The target is chorismate dehydratase from an Acidobacteriota bacterium.

Target sequence: MDTITRPRVSVVKYLNTAPLIWGMLKGDQQGKYHLDFTTPAKCADDLGRREAAVGIVPSIEYQRLDRLRVLPGCSIASKGAVKSVLLLSKVPVERVETVALDNSSRTSAALVRVLLQKFYSRPVSMTSADPEPRKMLLHADAALLIGDPALTFDGQGVMVYDLAAEWKKFTGLPFVFAVWAGHEDADLNRFCADFEASRDYGLAHIDDIACYYAPRLGLAPQAVKVYLKENIDYSLDEENRRGLELFYRLAHEIGIIPGAKAVQFACE

Starting nanobody binder, numbered sequentially along its chain: QVQLVESGGGLVRTGGSLRLSCAASGSSASFYYTKWYRQAPGLQREWIATINRFDFEVYASSVEGRFTGSRENEETVYLYLNNLEPEDTAVYYCEVRIKHKDENYWGQGTQVTVSS

Computed backbone of the complex, before any changes:
């Protein structure tokens, strides 16, 4: 009986996730869900192990995990520059051969490989490193920096490439970094309206979100507002869906994923 | 300077067809992509198609199966509008990204009017 147990929702504690869950934290969806805050990789694992009903899933993980359905209407995407996913390089991107990354997101690593191999015709070697840009660049041509640290990075002395802007430069399409997903057996149709309402609440309360996050991140509140309003697209409209489909096709073509499953949606 | 020339709009009856063109003036322009948009009076601009040089063509569901893009060459893209309906009446715009340029270029728009 589902009436006394709150569904578990696996989420990532990044600034850009906050608008999606703000209705669950402060709005009409308070008390309806048990939110587990974790890493992007753990969010995907929680879904794979069925330890969460819904999770914010890095988009490449949809292709790795079986029997997932995507909730329509919401995403973490960008229709231009995203500001929080950067390739830092000692050389022009056309000459990059090695990229250092931390282990924080497989979607951003896949995007780097797609961009370099498909659009710059550069075979690339990826290595894991601690997320310290100066140390990463001692041993690689470029370093991948993602998330909230990318928002505060001073790019003096290196070339900085916004990977969502690079994606749009070549494809003309948006890039979808993450989606809400759950297992097909999780009765997902009950969630779609609530998750859209939670997002709408967050977007209507960007000032409150900025007030909370700006001092914790060392950012000006206005910078947080601009980032959330202009750099992140929280919709999953037709253009976003087509960009996601293209990303899966290209990732498959270069061997990152073994096949490109058609995206299956809940609530449709 | 690169200038885009849009053409091919006009008045057509329901069920009719038109071919829109988006072409760069100036030699050696090479499009990374051409996006097509339309804007009906009082509405926001709507994305309808993207044709890029990497052999990817994507369409909004409202036009898929009726509208078809084609690259004529590095500097010219067509959009074929078939089975037109009155709801397709709008100003049609192309937006292009040109290789080795840091900005996007827009045409001035071409009017398509579909009568009953």
């Amino acid at each position: 009986m589902d009436t006394i147990t709150r569904p578990r929702v696996s989420v990532v504690k990044y600034l850009n996730t906050a608008p999606l869950i703000w209705g669950m934290l402060k709005g009409d969806q308070q008390g309806k869900y048990h939110l587990d805050f974790t890493t992007p990789a753990k969010c995907a694992d929680d879904l794979g192990r069925r330890e969460a009903a819904v999770g914010i899933v890095p988009s490449i993980e949809y292709q790795r995990l079986d029997r997932l359905r995507v909730l329509p209407g919401c995403s973490i995407a960008s229709k231009g520059a995203v500001k929080s996913v950067l390739l830092l390089s000692k050389v022009p991107v056309e000459r990059v051969e090695t990229v250092a990354l931390d282990n924080s997101s497989r979607t951003s690593a896949a995007l780097v490989r797609v961009l370099l191999q498909k659009f710059y015709s550069r075979p690339v070697s990826m290595t894991s490193a601690d997320p310290e840009p100066r140390k990463m660049l001692l041993h690689a041509d470029a370093a991948l920096l993602i998330g909230d640290p990318a928002l505060t990075f001073d790019g003096q002395g290196v070339m900085v490439y916004d990977l969502a802007a690079e994606w749009k430069k070549f494809t003309g399409l948006p890039f979808v970094f993450a989606v809400w997903a759950g297992h097909e057996d999780a009765d997902l149709n009950r969630f779609c309206a609530d998750f859209e309402a939670s997002r709408d609440y967050g977007l209507a309360h960007i000032d409150d979100i900025a007030c909370y996050y700006a001092p914790r991140l060392g950012l000006a509140p206005q910078a947080v507002k601009v980032y959330l309003k202009e750099n992140i697209d929280y919709s999953l409209d037709e253009e976003n869906r087509r960009g996601l489909e293209l990303f899966y096709r290209l990732a498959h073509e270069i061997g990152i994923i073994p096949g490109a499953k058609a995206v299956q949606f809940a609530c449709e | 300077q690169v200038q885009l020339v849009e053409s091919g709009g006009g008045l057509v009856r329901t069920g009719g067809s038109l071919r829109l063109s988006c072409a760069a003036s100036g030699s050696s322009a090479s499009f990374y992509y051409t996006k097509w948009y339309r804007q009906a009076p009082g509405l926001q601009r709507e994305w309808i198609a993207t044709i890029n040089r990497f052999d990817f063509e994507v369409y909004a569901s409202s036009v898929e199966g009726r509208f078809t893009g084609s690259r004529e060459n590095e500097e010219t893209v067509y959009l074929y509008l078939n089975n037109l309906e009155p709801e397709d009446t709008a100003v049609y715009y192309c937006e292009v990204r040109i290789k080795h340029k840091d900005e996007n270029y827009w045409g001035q728009g071409t009017q398509v009017t579909v009568s009953s």

Every structure and binding outcome here is computed rather than measured.

## Candidate 1

The binder's Tyr33, in CDR1, rests against target Lys169, Thr171 and Gly172. What comes of changing tyrosine 33 to methionine?

Predicted affinity decreases sharply from the starting design, and no reliable binding pose emerges. A flexible chain probably cannot replace the flat ring where this target helix gives way to a loop.

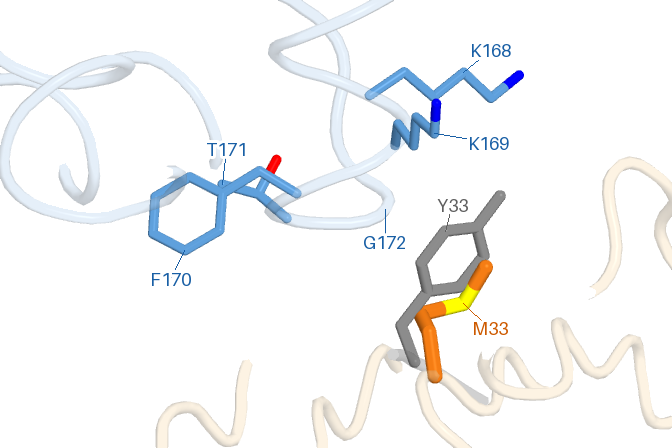
Tyrosine 33 to methionine, with the old side chain gray, the new one orange and target Lys168 through Gly172 blue. Here and below, any dashes link polar atoms that lie close in one sampled model; a bond that most other predictions lack is treated as absent in the text.

## Candidate 2

Binder Tyr32 lies against target Lys169 and Phe170, while Asn52 in CDR2 grazes target Phe170 and Thr171. What follows from changing tyrosine 32 to glutamate and asparagine 52 to aspartate?

The pair greatly underperforms the starting design in silico and cannot be placed with confidence. Negative charges may be costly beside the nonpolar Phe170, though neither change is tested alone.

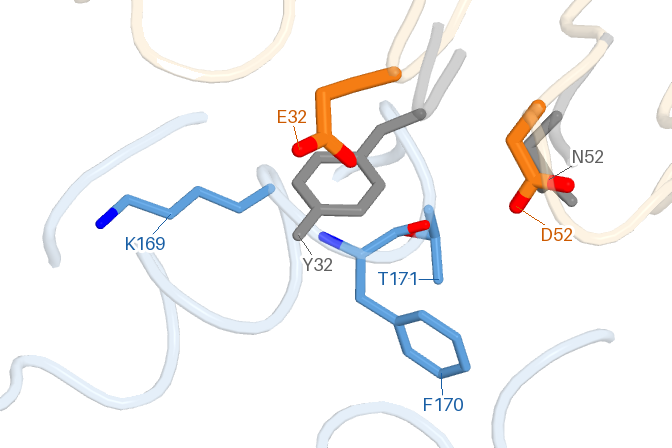
Tyrosine 32 to glutamate and asparagine 52 to aspartate, near target Lys169, Phe170 and Thr171.

## Candidate 3

Binder Tyr33 meets target Lys169, Thr171 and Gly172, and binder Phe54 meets target Phe119 and Phe170. How does tyrosine 33 to methionine fare alongside phenylalanine 54 to leucine?

Relative to the start, this is predicted to destabilize the complex severely, leaving the pose uncertain. Methionine alone already causes a large loss, so little can be inferred about the leucine.

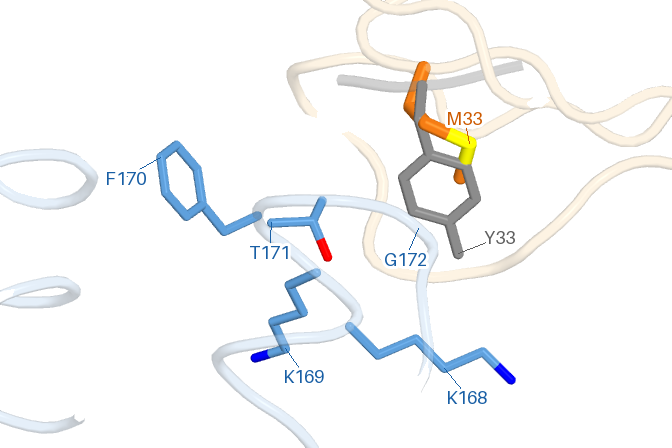
Tyrosine 33 to methionine, beside target Lys169, Thr171 and Gly172.

## Candidate 4

What if the same binder ring, lying on target Lys169, Thr171 and Gly172, is replaced by changing tyrosine 33 to arginine?

Predicted affinity decreases to far below the starting level, with no dependable pose. Losing the ring is a likely cause, and nearby target lysines may also repel the arginine.

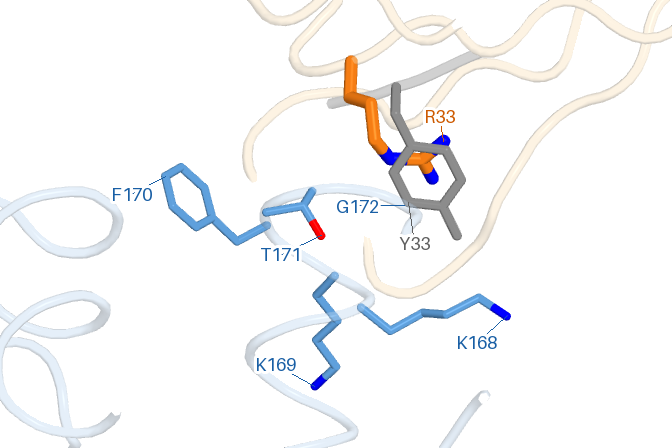
Tyrosine 33 to arginine, with target Lys168 through Gly172.

## Candidate 5

Binder Asn52 brushes target Phe170 and Thr171, and binder Phe54 leans on target Phe119 and Phe170. What is the effect of asparagine 52 to leucine with phenylalanine 54 to glycine?

The candidate underperforms the starting design in silico, and its placement is unresolved. Glycine gives up a nonpolar side chain and leucine gives up hydrogen bonding, so either could be responsible.

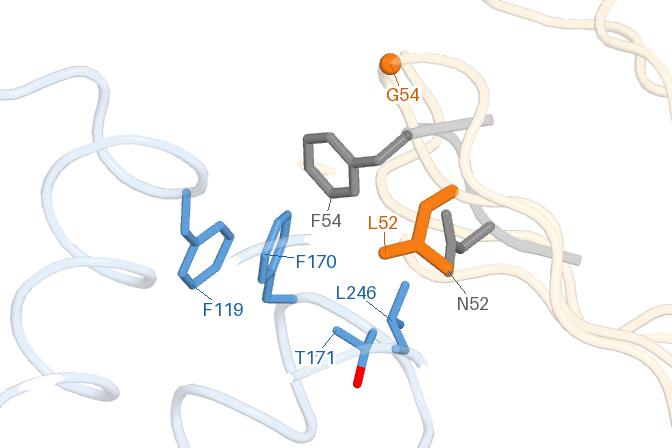
Asparagine 52 to leucine and phenylalanine 54 to glycine, near target Phe119, Phe170, Thr171 and Leu246.

## Candidate 6

In the binder's CDR3, Arg97 sits against target Lys169. What does changing arginine 97 to phenylalanine do?

Predicted affinity increases, making this the best design so far. Phe97 keeps the Lys169 contact, probably covering the lysine's hydrocarbon stem without charge repulsion. Elsewhere, binder Tyr32 reaches target Phe119 and binder Thr50 reaches target Gly172. Binder Lys35 no longer crowds target Lys168, although binder Phe56 loses target Leu250.

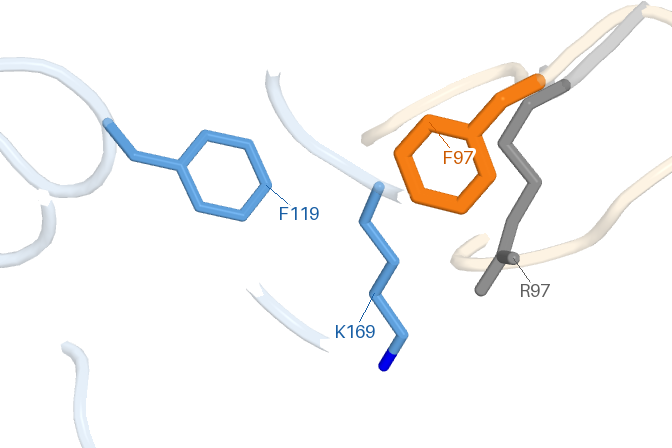
Arginine 97 to phenylalanine, with target Phe119 and Lys169.

## Candidate 7

Binder Tyr32 now touches target Phe119 and Phe170, and binder Phe97 covers target Lys169. How do tyrosine 32 to proline and phenylalanine 97 to leucine fare together?

They are predicted to destabilize the complex relative to the best design so far. Leu97 still contacts Lys169, which Pro32 only skims. Proline may constrain CDR1, or leucine may cover the lysine less well than a ring.

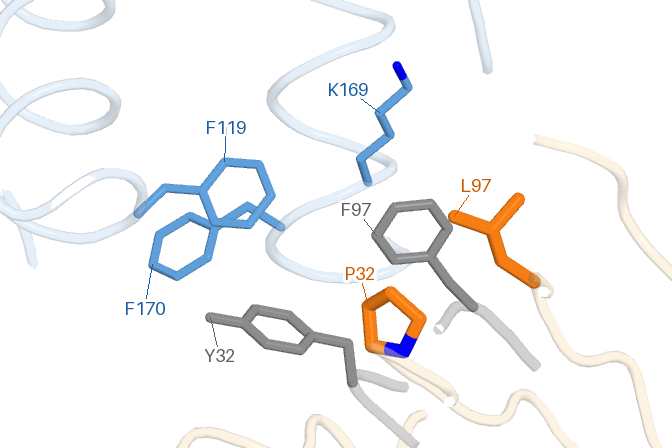
Tyrosine 32 to proline and phenylalanine 97 to leucine, beside target Phe119, Lys169 and Phe170.

## Candidate 8

Binder Tyr33 still meets target Lys169, Thr171 and Gly172, whereas binder Tyr59 has no consistent partner. What results from tyrosine 33 to leucine plus tyrosine 59 to aspartate?

This underperforms the best design so far by a wide margin in silico, without a credible pose. That fits a need for the ring at 33, although the aspartate may contribute.

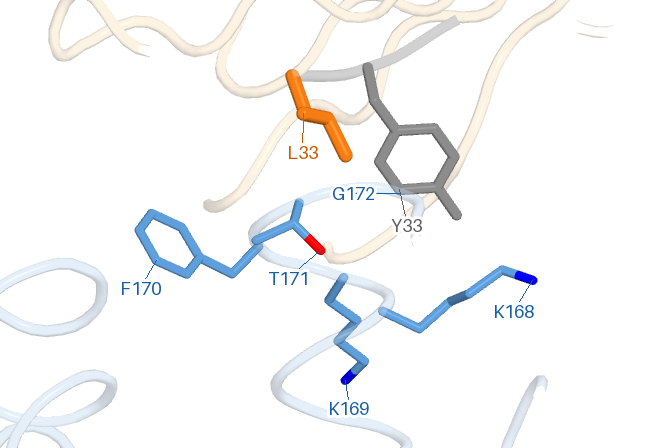
Tyrosine 33 to leucine, near target Lys168 through Gly172.

## Candidate 9

The binder's Phe56, in CDR2, nestles against target Leu173 and Leu246. What happens on changing phenylalanine 56 to lysine?

Predicted affinity decreases steeply, and the binder has no trustworthy placement. The two leucines presumably offer a greasy surface that suits a ring and cannot compensate a buried charge.

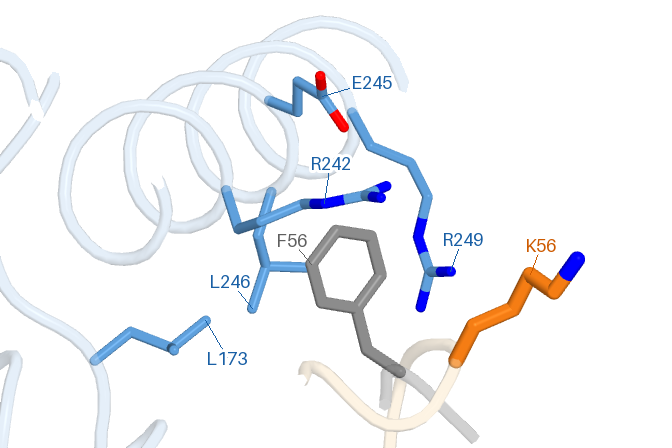
Phenylalanine 56 to lysine, overlaid on the earlier design's pose, near target Leu173, Glu245 and Leu246.

## Candidate 10

Binder Phe56 contacts target Leu173 and Leu246, and binder Phe97 contacts target Lys169. What about phenylalanine 56 to proline with phenylalanine 97 to histidine?

The combination is predicted to destabilize the complex greatly, and no clear pose forms. Proline may strip away nonpolar contact and bend CDR2, but its effect cannot be separated from the histidine's.

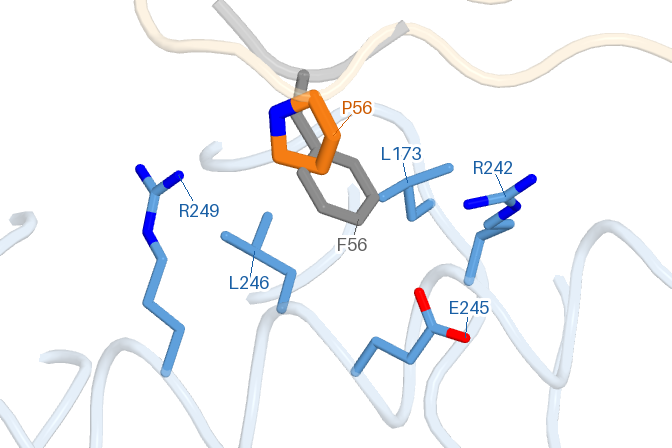
Phenylalanine 56 to proline, superimposed on the earlier design's pose, with target Leu173, Arg242 and Leu246.

## Candidate 11

Binder Tyr32 rests on target Phe119 and Phe170, and binder Phe54 also touches Phe170. Where do tyrosine 32 to glycine and phenylalanine 54 to leucine lead?

The candidate far outperforms the best design so far in silico, and both changes are carried forward with Phe97. Gly32 makes no lasting contact. Leu54 keeps Phe170, adds target Leu246 and forms a backbone hydrogen bond to target Arg249, while binder Phe56 gains target Glu245. Shedding bulk may let CDR2 settle against that helix, though neither change can be credited alone.

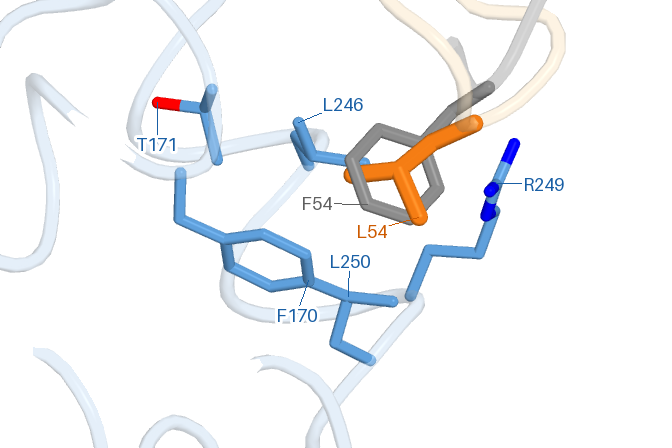
Phenylalanine 54 to leucine, among target Phe170, Leu246 and Arg249.

## Candidate 12

Binder Glu57 has no persistent target contact, and Asp102 in CDR3 forms a salt bridge with target Lys169. What do glutamate 57 to aspartate and aspartate 102 to leucine bring?

Predicted affinity decreases greatly compared with candidate 11. Neither new residue holds a contact. Binder Leu54 trades target Leu246 for Thr171, and binder Lys35 and Lys99 lose packing against target Gly172 and Phe119, respectively. The missing salt bridge is a plausible cause, but it is not isolated.

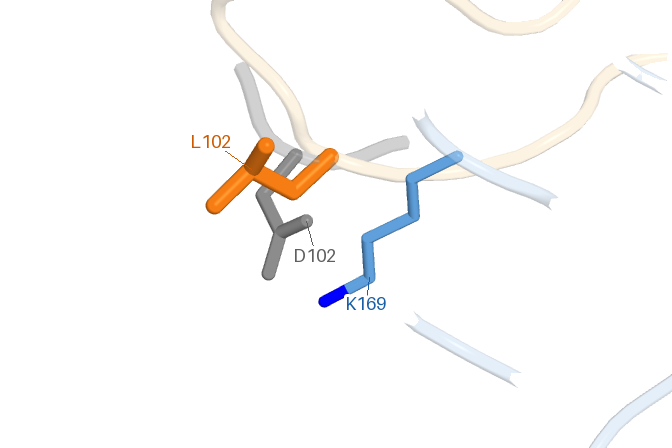
Aspartate 102 to leucine, beside target Lys169.

## Candidate 13

Binder Thr50 lies on target Gly172 and Leu173, while binder Asn52 touches target Thr171 and hydrogen bonds to its backbone. How does threonine 50 to serine fare with asparagine 52 to tryptophan?

In silico, the pair badly underperforms the best design so far. Ser50 hardly reaches Leu173. Trp52 bonds to the backbone of target Phe170 and spreads over Phe170, Thr171, Leu246 and Leu250. Binder Asp55 gains a salt bridge and backbone hydrogen bond with target Arg249, but binder Leu54 loses Phe170, Leu246 and Arg249. The tryptophan may crowd out its neighbor, and serine may loosen the hold on the target loop.

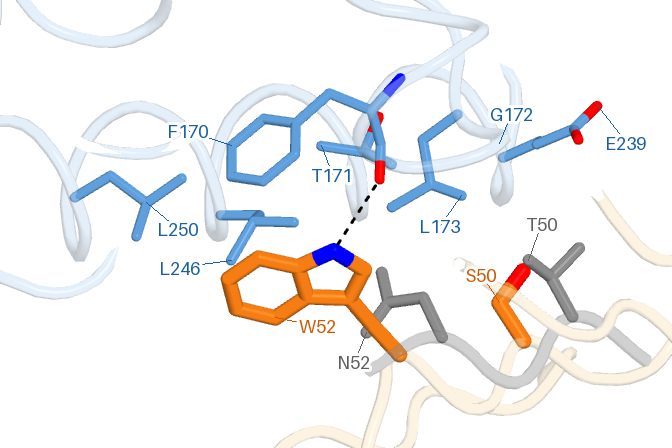
Asparagine 52 to tryptophan and threonine 50 to serine, near target Phe170 through Leu173, Leu246 and Leu250.

## Candidate 14

With binder Asn52 touching target Thr171 and bonded to its backbone, what does asparagine 52 to arginine do alone?

It is predicted to destabilize the complex strongly. The pose shifts, with Arg52 contacting target Phe170 and bonding to its backbone. Binder Trp47 gains target Leu173 and Arg242, and binder Phe56 gains Phe170, but binder Leu54 again loses its partners. The site seems to suit a compact side chain.

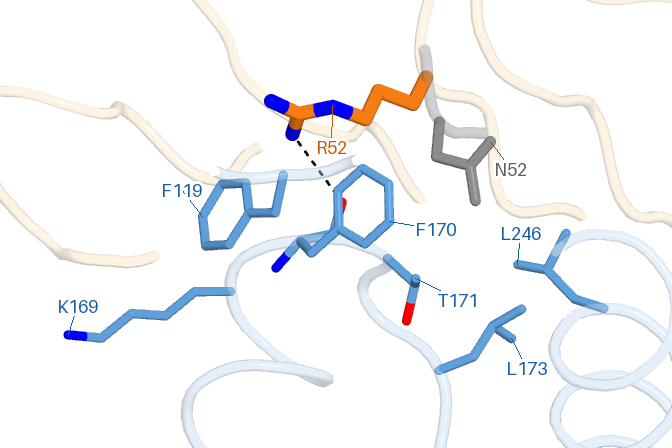
Asparagine 52 to arginine, with target Phe170, Thr171 and Leu173.

## Candidate 15

Binder Leu54 touches target Phe170 and Leu246 and bonds through its backbone to Arg249, while binder Val58 meets target Leu173 and Arg242. What comes of leucine 54 to isoleucine and valine 58 to alanine?

Together they are predicted to stabilize the complex, and both join the best design so far. Ile54 retains the leucine's contacts and adds target Leu250, while Ala58 keeps only Arg242. Binder Asp55 gains a backbone hydrogen bond to Arg249, though binder Lys35 again nears the like-charged target Lys168. Isoleucine's branching may fit the nonpolar patch better, or alanine may allow a closer approach.

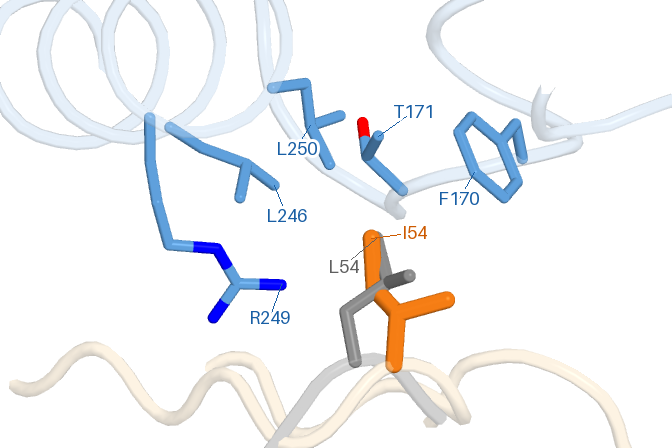
Leucine 54 to isoleucine, among target Phe170, Leu246, Arg249 and Leu250.

## Candidate 16

Binder Tyr33 now spans target Lys168, Lys169, Thr171 and Gly172, and binder Phe56 covers target Leu173, Glu245 and Leu246. What follows from tyrosine 33 to leucine with phenylalanine 56 to asparagine?

Predicted affinity decreases drastically against candidate 15, and the pose is undetermined. Both lost rings probably matter, since replacing either alone is costly in earlier candidates.

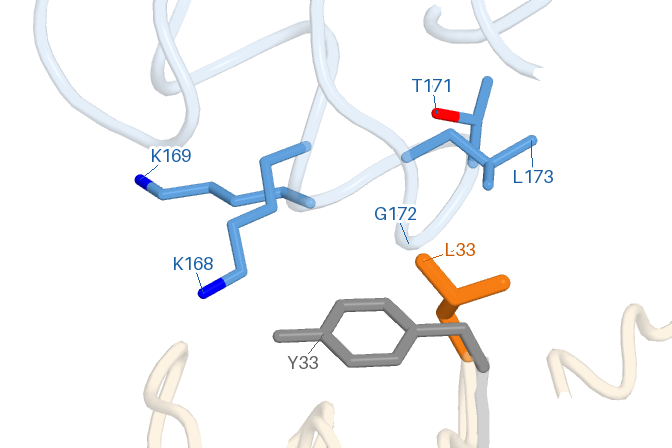
Tyrosine 33 to leucine, placed on the earlier design's pose, near target Lys168, Lys169, Thr171 and Gly172.

## The overall best design

Candidate 15 is the overall best and far outperforms the start in silico. It carries tyrosine 32 to glycine, phenylalanine 54 to isoleucine, valine 58 to alanine and arginine 97 to phenylalanine.

Final sequence: QVQLVESGGGLVRTGGSLRLSCAASGSSASFGYTKWYRQAPGLQREWIATINRIDFEAYASSVEGRFTGSRENEETVYLYLNNLEPEDTAVYYCEVFIKHKDENYWGQGTQVTVSS

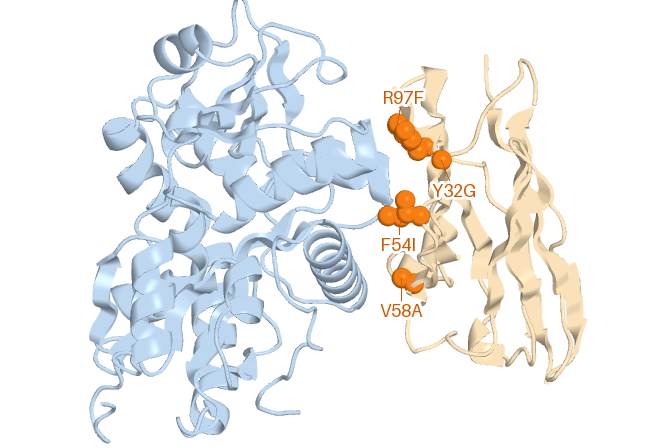
The whole final complex, with the target pale blue, the binder pale orange and side chains that differ from the start as orange spheres.

## What this target wants

The predictions favor two aromatic anchors on the binder: Tyr33 against target Lys168, Lys169, Thr171 and Gly172, and Phe56 against target Leu173 and Leu246. They also favor a compact Asn52 bonded to the backbone of target Thr171, and phenylalanine over arginine at binder position 97, beside target Lys169. A branched nonpolar residue at binder position 54 appears to suit target Phe170, Leu246 and Leu250, although its gains come only alongside smaller residues at 32 or 58.

Polar contacts surround this core in the model. Binder Lys35, Glu95 and Asp102 pair with target Glu239, Lys168 and Lys169, respectively, and binder Ser61 hydrogen bonds to target Glu238. Of these, only Asp102 is tested, and never alone.

The predictions argue against removing the binder's rings at 33 or 56, placing a charge against the target's leucines, or enlarging binder position 52, where new contacts come at the expense of those made by position 54.